A glutamate set between two prolines, in a loop that also carries arginine, marks this site on the bacterial IS66 family insertion sequence element accessory protein TnpB. The binder is an antibody Fv.

Target sequence: MLSPTAHVQIYIAVDAVDMRKGFDGLAAVVRQQLRREPMSGELFVFLNRHRDRVKILYWDRSGWVIFYKRLERGSFKLPARPEPGQRALQLDAAELALLLEGIDLADAKRRPRWVPGSRRGALDPRANA

Starting Fv: VH: EVQLQQSGPVLVKPGASVKISCKASGYTFTDDNMHWVRQSNGKSLEWIGRIYLGDGETSYKHNFKDKASLTVDKSSSTAYMELHSLTSEDSAVYYCARRALLYWGQGTTLTVSS VL: QAVVTQESALTTSPGETVTLTCRSSTGAITPLNNANWVQEKPDHLFTGLIAGTIDRVPGVPARFSGSLIGDKAALTITGAQTEDEAIYFCALIYRRLWVFGGGTKLTVL

Predicted complex (target, then binder):
């Protein structure tokens, strides 16, 4: 699970991106549109047009990482309505966690989605294996 | 095109409350924020807050949180700002603005005088 | 709290190119700050010029352009005209709150 520290800066792009973009394609969006350094350790969040898929690009000291998730029902929602011309919105870690669970941040309701093993609580076979 | 018509000038005594209206015409009312800004005589602009016209969600600059209350009446395409506990320091011209501060009303002069 | 700084006054002549700047106390301005430019003319006439740092508002003359130059947002008037004499404000968004600069009085002589 992606669990950023409280001090990590998190940005979600307002415009949808083509989910065929990989590391270099998404890094170009960060540099060109957001005018930020994608190797900074900051998290850069992208949604597809249908808002059922999310990619998060970040640099982890040794390489690029893309976290990629698809909702099986519902859609990811921006945390606020962007102003005209706004390219990205800043999130805190709590807002990112709610976004990733498919929770509407404006509604502040938590709606469980498809979580592997979620019916069994905090399944962690690694703790016993 | 987009027109924002504000209520007329107001003269009140300290301690009063006033309600300034901003009526929109010629544009879809609900899919935007209405911003409120003041300009004190000889001073720069201060952003007060905004209200999303679709659901009434508000945000305020910290120093206006207890001074201003923003509301919207969708049926009349009118946004309102109520200002509380007025003092002479609140005398200013107050504006509504849409589209990220790009379309402005004509301003409402508020005078607080004892 | 963030402070937005602009030149207090600039003078130019008709036909000249002039650039107004906007600086943030928190660091370099990026597209995340959504720098907007607004013109104030006499009798409280406010007109939006630039949205989102670079986007000219429909109906605004092509001589107005917005950009980022180094750490600053910039409004450039290419071929200034006498009617461009006005006060120009930039506004930056910080998270979800707007902050205005102090305004630049542009004189066209």
């Amino acid at each position: 699970m992606l669990s950023p520290t409280a001090h990590v800066q998190i940005y979600i792009a307002v415009d949808a991106v083509d989910m065929r973009k990989g590391f270099d394609g998404l890094a170009a969006v960060v540099r060109q549109q957001l005018r930020r350094e994608p190797m900074s350790g900051e998290l850069f969040v992208f949604l597809n047009r249908h808002r059922d898929r999310v990619k998060i690009l970040y640099w982890d000291r040794s390489g690029w990482v893309i976290f990629y998730k698809r909702l099986e029902r519902g859609s990811f929602k921006l945390p606020a309505r962007p102003e005209p011309g706004q390219r990205a919105l800043q999130l805190d870690a709590a807002e990112l966690a709610l976004l990733l669970e498919g929770i509407d941040l404006a509604d502040a309701k938590r709606r469980p989605r498809w979580v592997p093993g979620s019916r069994r609580g905090a399944l962690d076979p690694r703790a016993n294996a | 095109e987009v027109q924002l018509q504000q209520s007329g000038p107001v003269l009140v005594k300290p301690g009063a409350s006033v309600k300034i209206s901003c009526k929109a015409s010629g544009y879809t009312f609900t899919d935007d924020n209405m911003h409120w800004v003041r300009q004190s005589n000889g001073k720069s602009l201060e952003w007060i807050g905004r209200i999303y016209l679709g659901d009434g969600e508000t945000s305020y600059k910290h120093n206006f949180k207890d001074k201003a209350s923003l509301t919207v009446d969708k049926s009349s395409s009118t946004a309102y700002m109520e200002l509380h506990s007025l003092t002479s320091e609140d005398s200013a011209v107050y504006y509504c603005a849409r589209r990220a501060l790009l379309y402005w009303g004509q301003g409402t002069t508020l005078t607080v005088s004892s | 709290q963030a402070v937005v700084t602009q030149e207090s006054a600039l003078t130019t002549s008709p036909g000249e190119t002039v650039t107004l700047t906007c600086r943030s106390s928190t660091g370099a301005i990026t597209p995340l700050n959504n720098a907007n430019w607004v013109q104030e003319k006499p009798d409280h006439l406010f007109t939006g010029l630039i949205a989102g740092t670079i986007d000219r508002v429909p109906g605004v003359p092509a001589r107005f352009s917005g950009s980022l130059i180094g750490d600053k947002a910039a409004l450039t008037i290419t071929g200034a005209q006498t009617e461009d004499e006005a006060i120009y404000f930039c506004a930056l968004i910080y998270r979800r709150l707007w902050v205005f600069g102090g305004g630049t009085k542009l004189t066209v002589l």

All structures and all shifts in binding described here are computed, and none has been checked by experiment. Numbering runs sequentially along each chain. Binder residues are marked VH or VL, and unmarked residues are the target's. Each round is built on and compared with the reference, the best design so far.

At the start, VH N33, VH H35 and VL W98 surround that glutamate, E83. VL CDR1 meets the helix residue L34 and its neighbors, while VL CDR3 reaches the stretch from Q90 to E95.

## Round 1: Across the VL loops

What do VL T30G, D55E and I93L do together? Computed binding goes down. VL T30 only grazes L34, R35 and R36, and VL I93 only grazes E83 and Q86, but VL D55 forms a salt bridge with R87. Glutamate keeps that charge on a longer arm. The variant has no reliable pose, so the cause stays open.

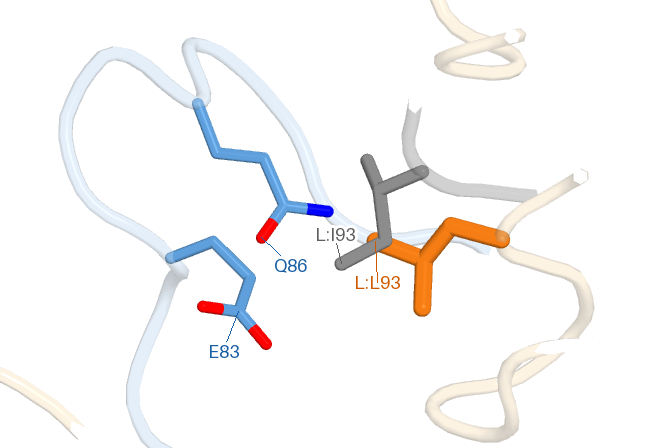
VL I93L near E83 and Q86, with the old side chain gray, the new one orange and target residues blue. In every panel, a dashed line is a polar contact in that particular model; only those that persist from model to model count as bonds in the text.

## Round 2: VH 35, VL 54 and VL 96

How does the Fv fare with VH H35T plus VL I54M and R96G? It ranks far lower. In the reference, VH H35 hydrogen-bonds to E83, VL I54 brushes R87, and VL R96 bonds to the Q90 backbone and pairs with E95. Shorter side chains at VH 35 and VL 96 may forfeit polar contacts, though the new pose is too uncertain to tell.

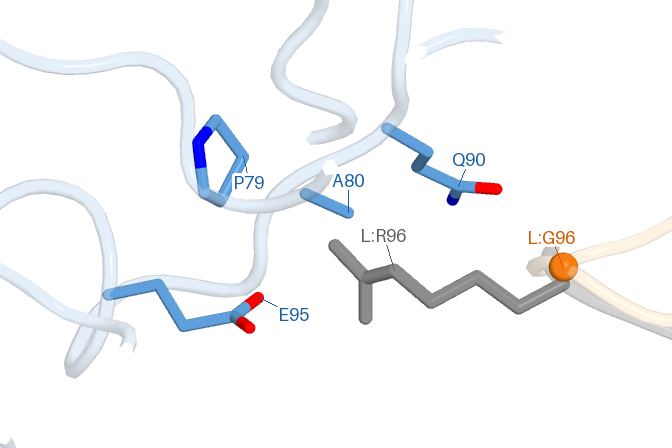
VL R96G with P79, A80, Q90 and E95, overlaid on the reference pose.

## Round 3: Along the proline-rich loop

What follows from VH Y52R, VH A100Y and VL N34L? Predicted binding is sharply reduced. VH Y52 packs against and hydrogen-bonds to R81, VH A100 rests on E83 and P84, and VL N34 bonds to the backbone of P84 and Q86. Arginine could repel R81, tyrosine could crowd the loop, and leucine's side chain cannot hydrogen-bond. No trustworthy pose emerges to test these ideas.

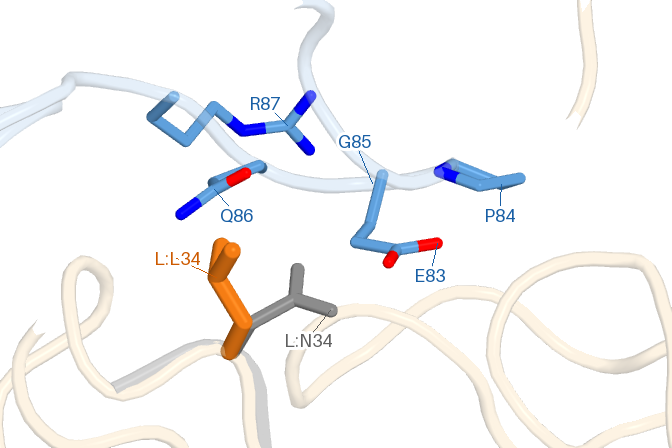
VL N34L beside the loop from E83 to R87, overlaid on the reference pose.

## Round 4: Both CDR3 loops

What happens with VH R99K, VL R96K and VL W98R? Computed binding goes down steeply, and the pose is unresolved. The lysines keep their charge where arginines met P84 (VH 99) and Q90 and E95 (VL 96). VL W98 packs on E83, so losing its broad ring may cost more than a new positive charge returns.

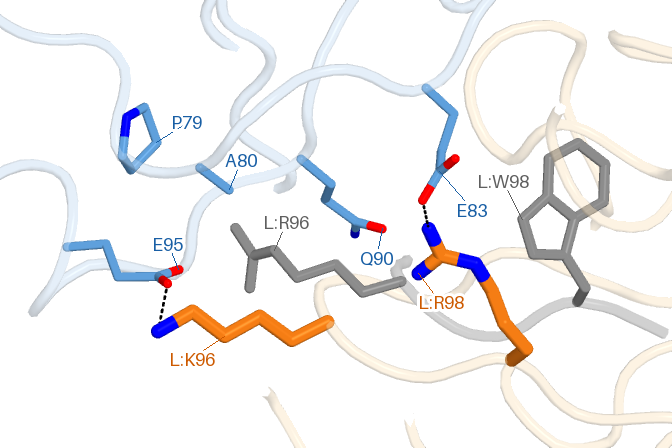
VL R96K and W98R with P79, A80, E83, Q90 and E95.

## Round 5: Both CDR2 loops

Where do VH Y52R, VL G52L and VL D55Y leave the design? It ranks much lower, with no dependable pose. Arginine again replaces the ring against R81. Leucine adds bulk where VL G52 skims P84 and G85, and tyrosine removes the charge paired with R87. Any of these could contribute.

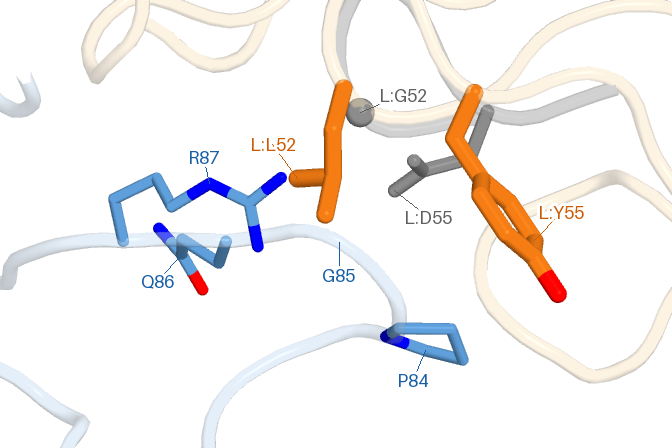
VL D55Y and G52L near P84, G85, Q86 and R87, overlaid on the reference pose.

## Round 6: Charged positions

What is the effect of VH R99M with VL D55R and R95Y? The set is predicted to destabilize the complex. Methionine replaces the arginine on P84, VL 55 takes the same charge as R87, and VL 95 loses the charge that paired with D92 and E95. With the pose uncertain, no single replacement can be blamed.

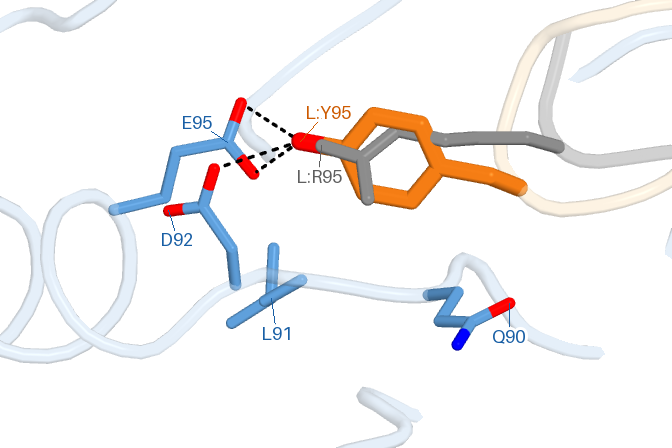
VL R95Y with Q90, L91, D92 and E95.

## Round 7: VL 32

What does VL L32Y do alone? Predicted binding is reduced. The leucine nestles against Y11, R36 and A88. A rigid ring with a polar tip may fit that patch less well, although the model cannot place the variant with confidence.

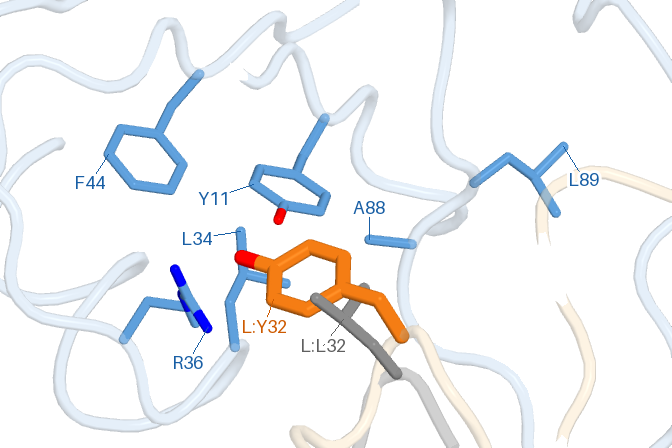
VL L32Y among Y11, L34, R36, F44, A88 and L89.

## Round 8: VL CDR3

How do VL I93N, R95N and W98K compare with the reference? They rank far lower. They remove a light touch on E83 and Q86, the charge facing D92 and E95, and the ring on E83. The loop may need more nonpolar surface, but there is no firm pose to confirm it.

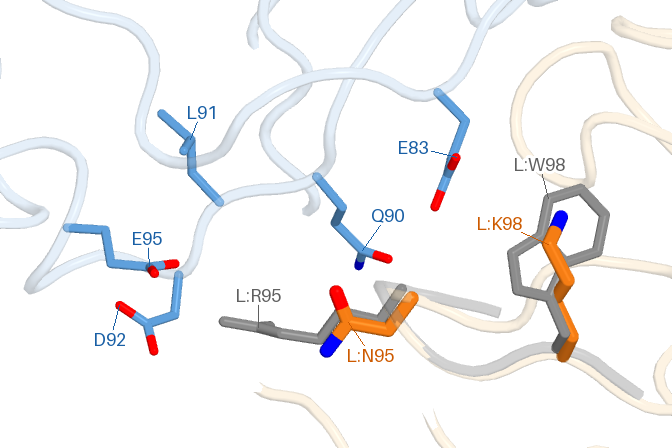
VL R95N and W98K with E83, Q90, L91, D92 and E95, overlaid on the reference pose.

## Round 9: VL 96

What comes of VL R96Q alone? Computed binding goes up, and this variant becomes the reference. Arginine's links to E95 and the Q90 backbone give way to a glutamine that packs on A80 and hydrogen-bonds to Q86 and the R81 backbone. Elsewhere, VH D55 and VH E57 gain salt bridges with R81, although VH R50 now lies near that like charge and VH R99 loses its packing on P84. A neutral side chain that both donates and accepts hydrogen bonds may help the target loop settle against VH.

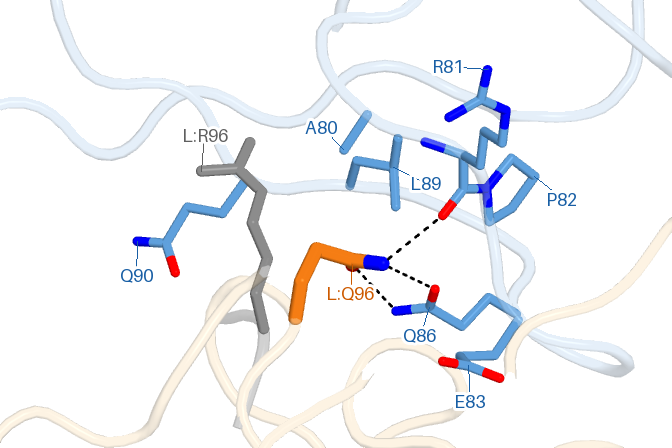
VL R96Q with A80, R81, P82, E83, Q86, L89 and Q90.

## Round 10: VH 33, VH 52 and VL 95

What do VH N33Y, VH Y52W and VL R95Y bring? Predicted binding is greatly improved, and all three are carried forward in the new reference. VH 33 trades its hydrogen bond to E83 for one to the R81 backbone, and packs on both residues. VH W52 lies against R81, as the tyrosine did. VL 95 gives up salt bridges with D92 and E95, but packs along Q90, L91 and D92 and hydrogen-bonds to Q90 through backbone and side chain.

The pose shifts: VH R50 pairs with E83, VL L32 reaches L34, and VL Q96 moves from A80 to L89. Rings probably suit the long flanks of these polar target residues, but the credit belongs to the set. VL R95Y was also part of the lower-ranked round 6 variant, so context seems to matter.

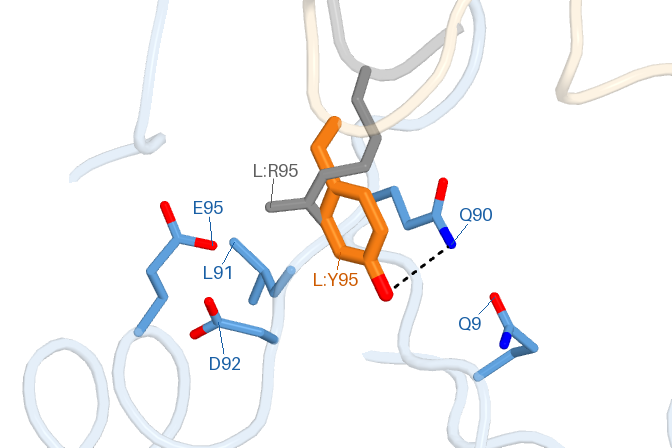
VL R95Y with Q9, Q90, L91, D92 and E95.

## Round 11: VH 50, VL 32 and VL 93

What results from VH R50Y with VL L32A and I93F? Computed binding goes down heavily. VH 50 loses its salt bridge and merely grazes E83. As the pose shifts, VL 32 leaves Y11, L34, R36 and A88 for L89 and Q90, while VL F93 hardly meets Q86. The lost charge pair and the smaller side chain at VL 32 are plausible causes.

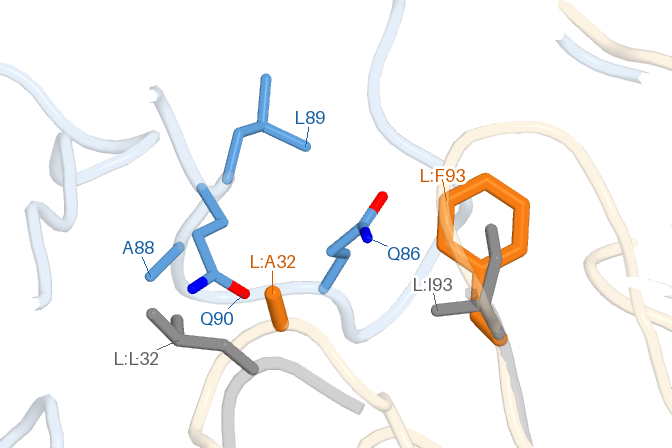
VL L32A and I93F with Q86, A88, L89 and Q90, the reference binder overlaid on the new pose.

## Round 12: VH 52

How does VH W52H fare alone? It ranks lower. Histidine still packs on R81, but VH E57 loses its salt bridge there, and the backbone bond from VL Y95 to Q90 disappears. The larger tryptophan ring may hold R81 better within reach of its acidic partners.

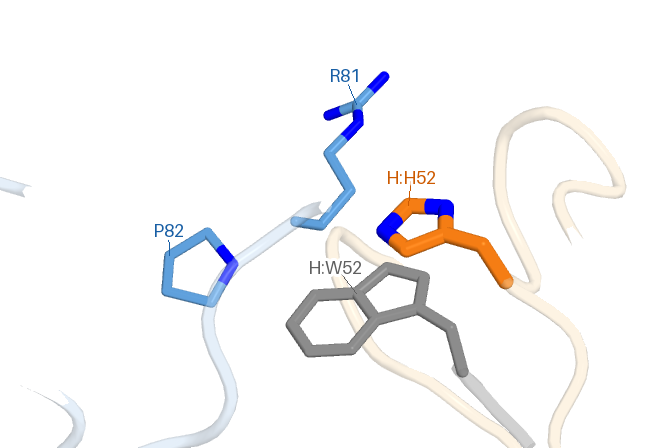
VH W52H beside R81 and P82.

## Round 13: VH CDR2 and VL 32

What do VH R50H, VH W52D and VL L32W add up to? They are predicted to destabilize the complex strongly. VH H50 scarcely reaches E83. VH D52 forms a salt bridge with R81, but VH D55 and VH E57 lose theirs in the shifted pose. VL W32 keeps the leucine's contacts and adds F44. The new contacts apparently fail to offset the losses around R81 and E83.

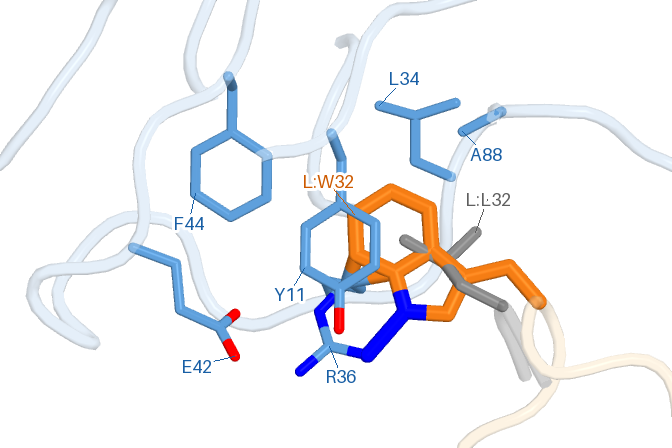
VL L32W among Y11, L34, R36, E42, F44 and A88.

## Round 14: Across the VH loops

What is the outcome of VH Y33G, R50G and A100K? Predicted binding is greatly reduced. Neither glycine keeps a stable contact, and VH 100 moves from E83 to P84 as the pose shifts. VH R99 picks up a salt bridge with E83, but VH H35 loses its hydrogen bond. Stripping away the side chains around R81 and E83 is the likeliest explanation.

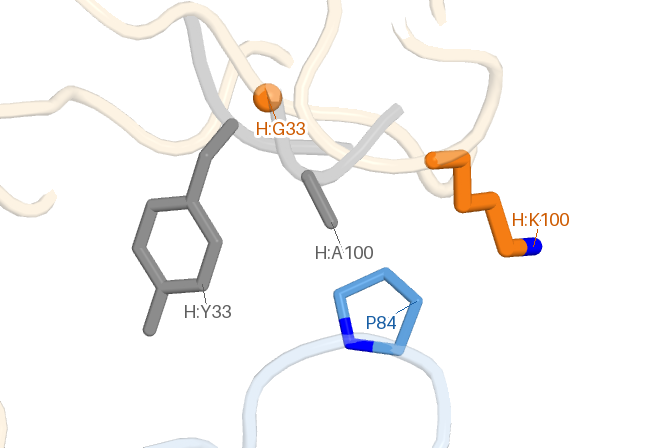
VH Y33G and A100K with P84, the reference binder overlaid on the new pose.

## The final design

The best design comes from round 10 and carries VH N33Y, VH Y52W, VL R95Y and VL R96Q. It ranks far higher than the start, with a confidently modelled interface.

Final Fv: VH: EVQLQQSGPVLVKPGASVKISCKASGYTFTDDYMHWVRQSNGKSLEWIGRIWLGDGETSYKHNFKDKASLTVDKSSSTAYMELHSLTSEDSAVYYCARRALLYWGQGTTLTVSS VL: QAVVTQESALTTSPGETVTLTCRSSTGAITPLNNANWVQEKPDHLFTGLIAGTIDRVPGVPARFSGSLIGDKAALTITGAQTEDEAIYFCALIYYQLWVFGGGTKLTVL

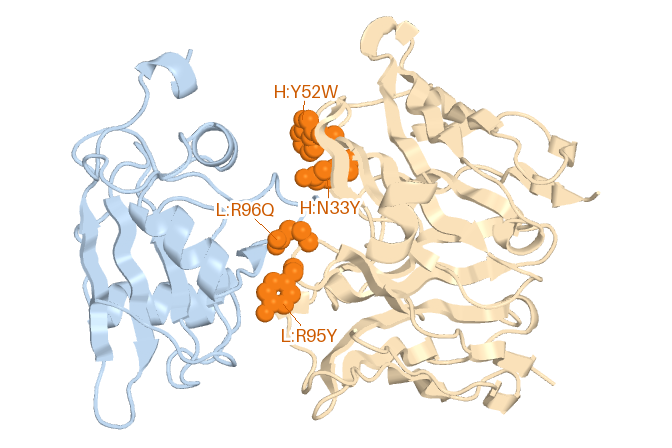
The final complex, with the target pale blue, the binder pale orange and side chains that differ from the start as orange spheres.

The predictions favor enclosing R81 and E83 with both rings and complementary charges. For R81, that means aromatics at VH 33 and 52, with acids at VH 55 and 57. For E83, it means arginine at VH 50, histidine at VH 35 and tryptophan at VL 98. Along Q90 to D92, the favored pair is tyrosine at VL 95 and neutral glutamine at VL 96, which ends up on L89 and the Q90 backbone. Leucine at VL 32 suits the patch formed by Y11, L34, R36 and A88.

Single replacements argue against tyrosine at VL 32, histidine at VH 52 and arginine at VL 96. Combined replacements suggest, less firmly, avoiding a charged residue at VH 52 or VL 98 and the loss of arginine at VH 50.